# Minibinder variants against bovine retinol-binding protein 5

A phenylalanine in a loop was the most distinctive residue of this site on retinol-binding protein 5 from Bos taurus. Near it lay a helical stretch rich in aliphatic side chains.

Target sequence: PPNLTGYYRFVSQKNLEDYLQALNVNMALRKIALLLKPDKEIDQRGNHMTVKTLSTFRNYVLEFEVGVEFEEDLRTVDGRKCQTIVTWEEEQLVCVQKGEVPNRGWRLWLEEEMLYQEVTARDAVCQCVFRKVK

Starting minibinder, 90 residues: MSRRERRARRRRIRKFLRDYVKIDVEADAEDGSASSGSGGKLTRDEIREHAREAKRFIYPPDADEDEKESFNEDYEEILEEVVEEHMAAQ

In silico complex, binder last:
């Protein structure tokens, strides 16, 4: 599988507000989230991975083993917990977040120096782009 | 927690609450929204309630119980300061 280890600076997002609305995040928090422009830091050691989302007000740290289901606490995002599994589908790291919200998950993949993330919930699809700086 | 770390935490909470309350009030007024039922203008108590619900966004999920209690005390104290600041500017 590809090696996603690196530090990635936020470049752009599309439809983040729609994604947050699908999670029932209130409007004021949605507008604050649009201003955060968080960075990503990924440490990949074989199947053990840590994916950090880093912003001014808070950091979200996800640590997991590829292919092993775990309970994910998303209370700081939308107040929910999920049964989450992350796997490789060719060159994409694919996350399924099973719970109350249907079709919840994300994909991460690297193309040259650009890290792409697609985040989904219900009918919403958000696309984020980051640039590798380390 | 050191005094420096607590001071930095308090600055983060204050910035968050100032931003949140401003956006919450502006969005409510622009929509003419009766989400509160107060004729489209958020009351002091509604601002408090919304800001308390917003705490989860900035809350330290991995903190021990003493740190969580300390965070909650700071949050409530700063929330009251921000609410009063907003109301005084009306």

That phenylalanine, target Phe57, met binder Lys15 and Phe16 in helix 1 and Ile58 in helix 2. The binder also had a Phe57 of its own. All structures and outcomes here were computed, so statements about binding describe the quality of a predicted interface, untested by experiment. Each variant was made from, and compared with, the best design up to that point, called the parent sequence.

## 1. R56M

Binder Arg56, in helix 2, only grazed target Val25, Leu29 and the stretch from Arg75 to Gly79. The predicted effect of methionine here was strongly negative, and the parent sequence stayed. No reliable bound arrangement emerged, a loss that the arginine's faint contacts did not explain.

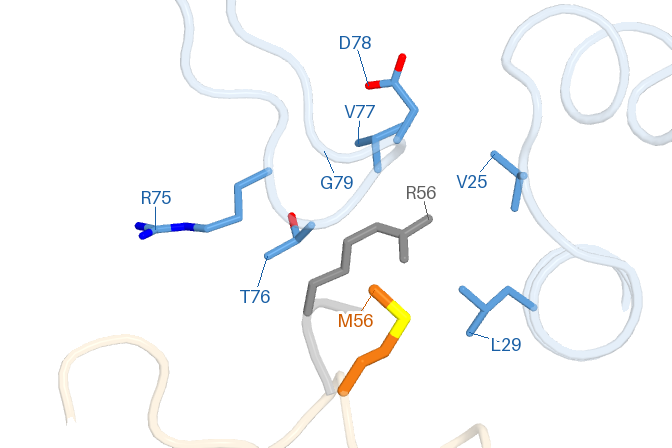
R56M near target Val25, Leu29 and Arg75 to Gly79, with the old side chain gray, the new one orange and target residues blue. Here and below, any dashes link polar atoms that lie close in one sampled model; the text goes by what most predictions agree on, which may be fewer bonds.

## 2. A54L

Leucine replaced binder Ala54, a helix 2 residue resting against target Leu29. The variant came out far behind in the prediction and was dropped. It could not be placed confidently on the target, perhaps because leucine needed more room than the position offered.

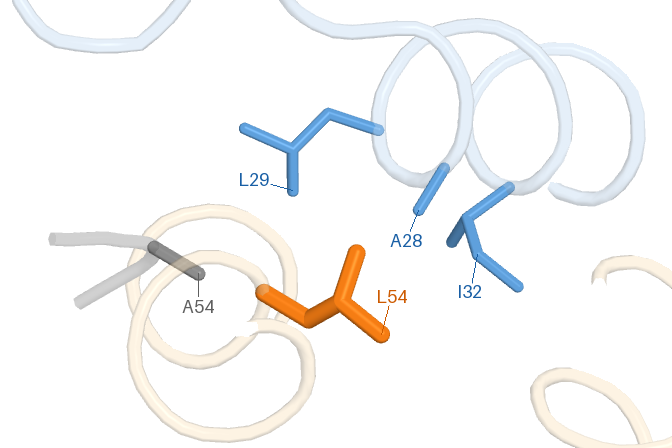
A54L beside target Ala28, Leu29 and Ile32.

## 3. F16W

Binder Phe16, which lay against target Leu29, Ile32 and Phe57, became tryptophan. This change was predicted to diminish binding sharply and was not kept. The binder's position became uncertain, suggesting that the larger ring system fitted poorly among those side chains.

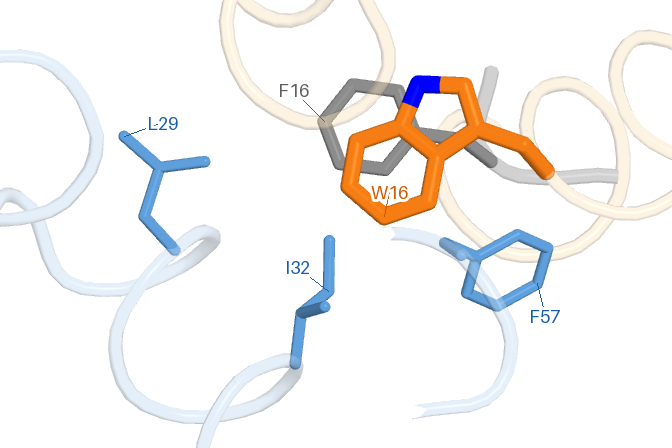
F16W among target Leu29, Ile32 and Phe57.

## 4. A54V

Valine took the place of binder Ala54, next to target Leu29. The prediction put this variant far behind the parent sequence, which was retained. As with leucine, no dependable complex formed in the model, so even a modest increase in bulk may have been too much here.

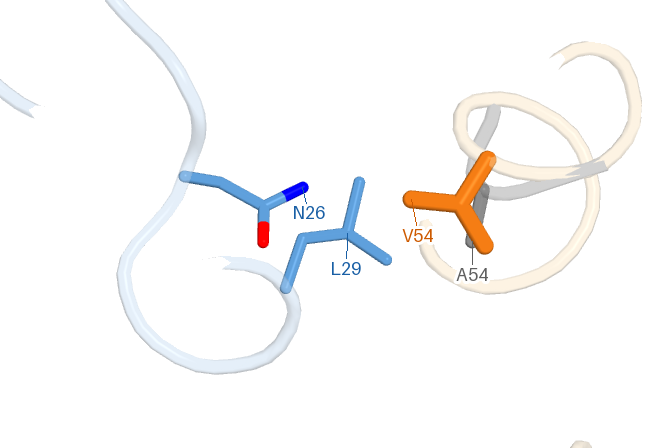
A54V laid onto the parent's pose, with target Asn26 and Leu29.

## 5. F16R and D31H

Two helix 1 changes came together: arginine for binder Phe16, which contacted target Leu29, Ile32 and Phe57, and histidine for binder Asp31, which brushed target Met27. Their predicted effect was strongly negative, and neither was kept. The docking was unreliable. A charge in a nonpolar cluster was a plausible cause, but the two effects could not be separated.

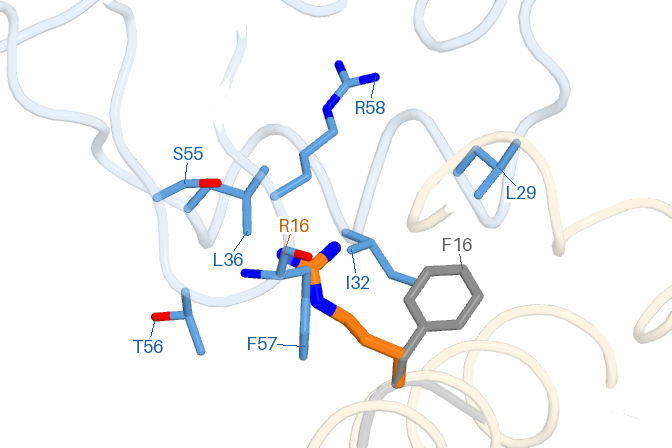
F16R superimposed on the parent's pose, with target residues including Leu29, Ile32, Leu36 and Phe57.

## 6. F16A and R56L

Alanine removed the binder ring that met target Leu29, Ile32 and Phe57, while leucine replaced binder Arg56, loosely adjacent to target Arg75 through Gly79. The pair was predicted to diminish binding greatly and was discarded. No convincing placement remained. Lost ring packing may have contributed, although neither change was tested alone.

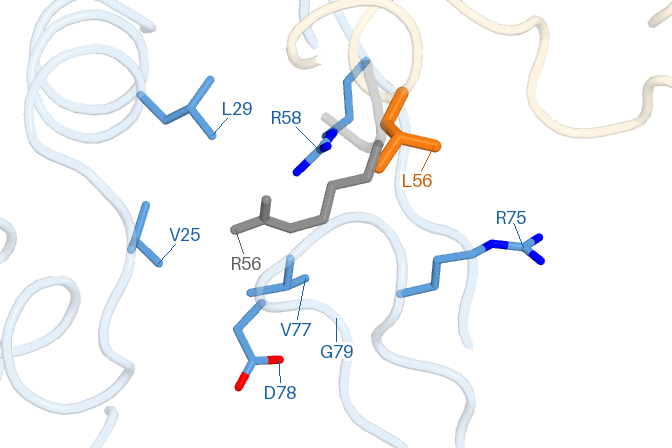
R56L with target residues including Val25, Leu29, Arg58 and Arg75.

## 7. F16K and I23L

In binder helix 1, lysine replaced Phe16 against target Leu29, Ile32 and Phe57, and leucine replaced Ile23 against target Ala28 and Lys31. This variant came out far behind in the prediction, leaving the parent sequence in place. Its binding mode was unresolved. Burying lysine could have been costly, but the share due to I23L was unknown.

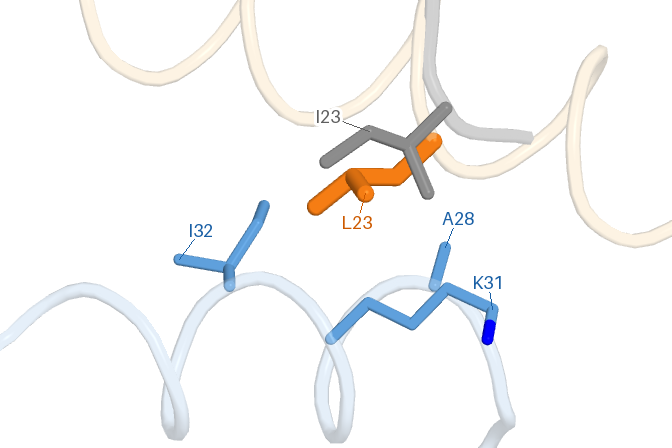
I23L laid onto the parent's pose, beside target Ala28, Lys31 and Ile32.

## 8. F57K

Binder Phe57, in helix 2, touched target Leu29, Ile32, Ala33, Leu36 and Arg58, and made a backbone hydrogen bond to that arginine. Lysine here had a large negative predicted effect and was rejected. The model gave no trustworthy complex, probably because a flexible, charged chain could not replace the ring's broad nonpolar contact.

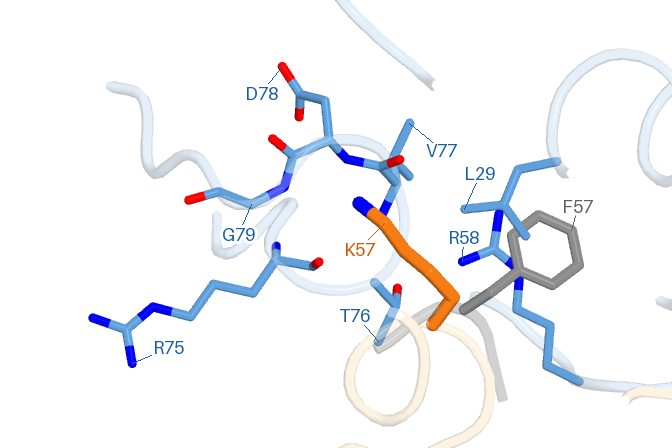
F57K overlaid on the parent's pose, with target Leu29, Arg58 and Arg75 to Gly79.

## 9. R12W

Tryptophan replaced binder Arg12, a helix 1 residue that skimmed target Thr56 and Phe57. The change was predicted to diminish binding, less severely than the earlier ones, and was not adopted. The bound arrangement was uncertain, and the arginine's marginal contacts offered no clear reason.

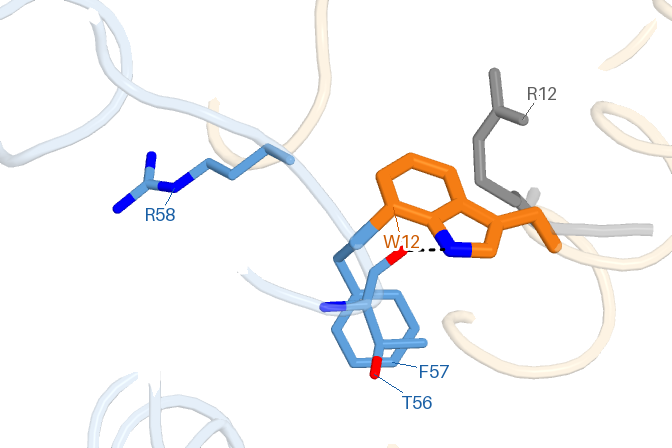
R12W near target Thr56, Phe57 and Arg58.

## 10. F16V

Binder Phe16 was shortened to valine where it met target Leu29, Ile32 and Phe57. The predicted effect was strongly negative, so the parent sequence stood. Again the binder lacked a credible placement. With both valine and tryptophan faring poorly, the position seemed to need phenylalanine's size and shape as well as its nonpolar character.

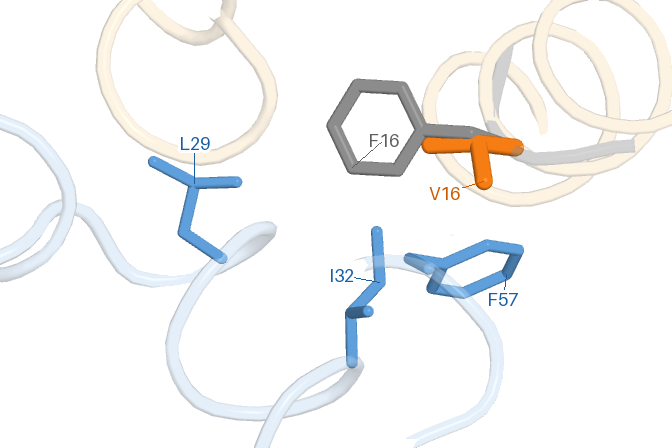
F16V laid onto the parent's pose, among target Leu29, Ile32 and Phe57.

## 11. D19L

Leucine replaced binder Asp19, in helix 1, which made only glancing contact with target Ile32 and Phe57. This change was predicted to boost binding greatly, and the variant became the parent sequence. Leu19 settled against both target residues. The likely reason was that a carboxylate facing a hydrophobic surface had given way to a side chain able to cover it.

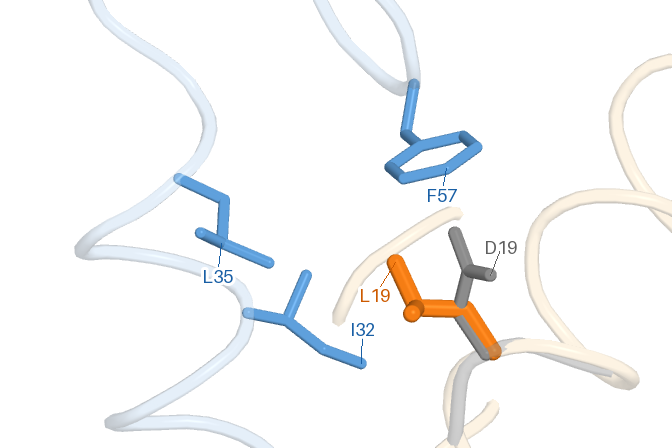
D19L beside target Ile32, Leu35 and Phe57.

## 12. I23F

Binder Ile23, one helical turn further on and in contact with target Ala28 and Lys31, became phenylalanine. The variant came out ahead in the prediction and was carried forward. The ring kept both contacts and added target Ile32 and Leu35, although binder Phe57 lost its packing against target Phe57. Wider coverage of the target helix probably outweighed that loss.

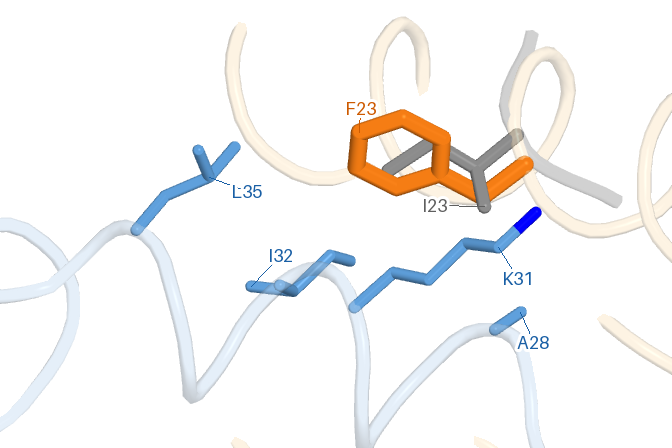
I23F with target Ala28, Lys31, Ile32 and Leu35.

## 13. R56M and P61L

Methionine replaced binder Arg56, which lightly touched target Leu29 and Arg75 through Gly79, and leucine replaced binder Pro61, a loop residue against target Thr76. The predicted effect was positive, and both changes entered the parent sequence.

Met56 and Leu61 each rested on target Arg75 and Thr76, and a close approach between the positive charges of binder Lys68 and target Arg75 disappeared. Better packing and less repulsion may both have helped, but neither change could be credited alone. R56M by itself had fallen far behind in variant 1, so its effect apparently depended on Leu61 or on the revised helix 1.

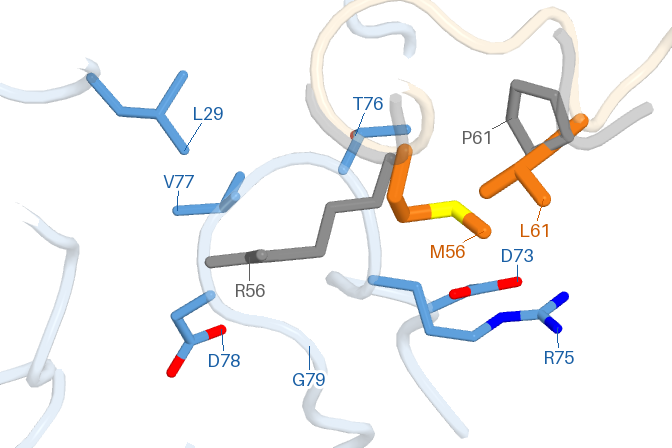
R56M and P61L with target residues including Leu29, Asp73, Arg75 and Thr76.

## 14. L19M

Binder Leu19, by now in contact with target Ile32, Leu35 and Phe57, was changed to methionine. The predicted effect was roughly neutral, and leucine stayed. Met19 held on to target Ile32 and Phe57 but not Leu35, suggesting that either nonpolar chain covered the important part of the patch.

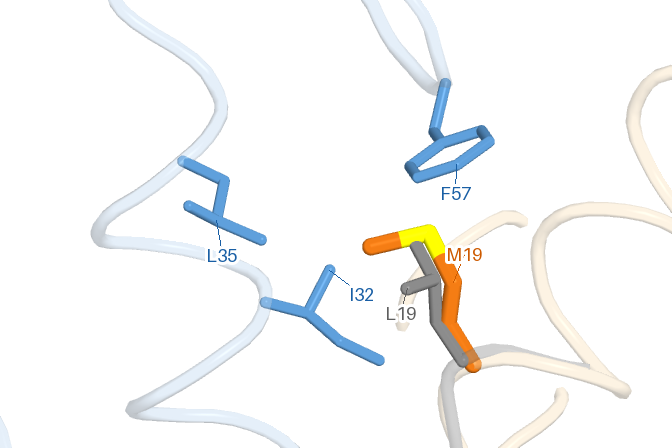
L19M beside target Ile32, Leu35 and Phe57.

## 15. E30F

Phenylalanine replaced binder Glu30, a helix 1 residue that scarcely reached target Lys31. The variant came out about level in the prediction and was not retained. The ring found no consistent target contact, so the position probably lay too far toward the edge of the interface to add packing.

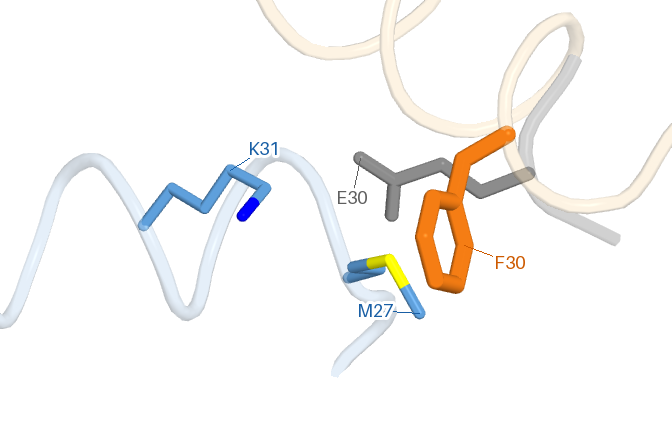
E30F near target Met27 and Lys31.

## 16. L61R

Binder Leu61, the loop residue against target Arg75 and Thr76, became arginine. Predicted binding was essentially unchanged, and the parent sequence kept leucine. Arg61 instead lay against target Tyr60 and Asp73 and hydrogen-bonded to the backbone of target Val61 and Asp73, while binder Phe57 gained contact with target Ala33. The new interactions seemed to balance the lost ones.

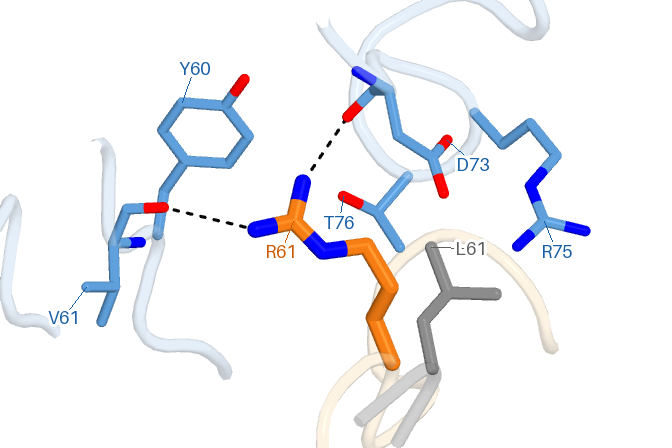
L61R with target Tyr60, Val61, Asp73, Arg75 and Thr76.

## The final design and what the predictions favored

Variant 13 was the best overall. It carried D19L, I23F, R56M and P61L, had a confidently modelled interface, and came out far ahead of the start in the prediction.

Final sequence: MSRRERRARRRRIRKFLRLYVKFDVEADAEDGSASSGSGGKLTRDEIREHAREAKMFIYPLDADEDEKESFNEDYEEILEEVVEEHMAAQ

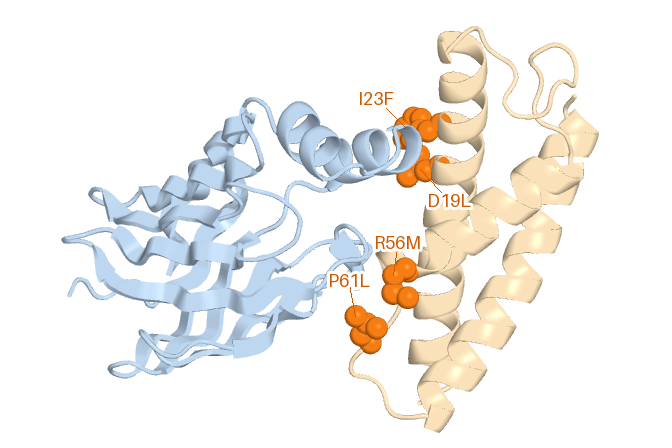
The whole final complex, with the target pale blue, the binder pale orange and side chains that differ from the start as orange spheres.

The predictions favored a continuous nonpolar face over target Ala28, Leu29, Ile32, Leu35, Leu36 and Phe57. On the binder, this meant phenylalanine at positions 16, 23 and 57, and leucine or methionine at 19. Around that core, binder Lys15 and Ile58 flanked target Phe57, and binder Tyr20 lay along the target helix. Modelled polar links joined binder Tyr20 to target Asn26, binder Glu26 to target Lys31 as a salt bridge, and binder Phe57 to target Arg58 through a backbone hydrogen bond.

At target Arg75 and Thr76, the predictions favored binder Met56 together with Leu61 once helix 1 had been revised, and arginine at 61 did about as well through different contacts. They disfavored replacing binder Phe16, enlarging Ala54, putting lysine at 57 or tryptophan at 12, leaving aspartate at 19, and making R56M alone in the starting design. An aromatic ring at binder position 30, with no steady partner on the target, brought no predicted gain.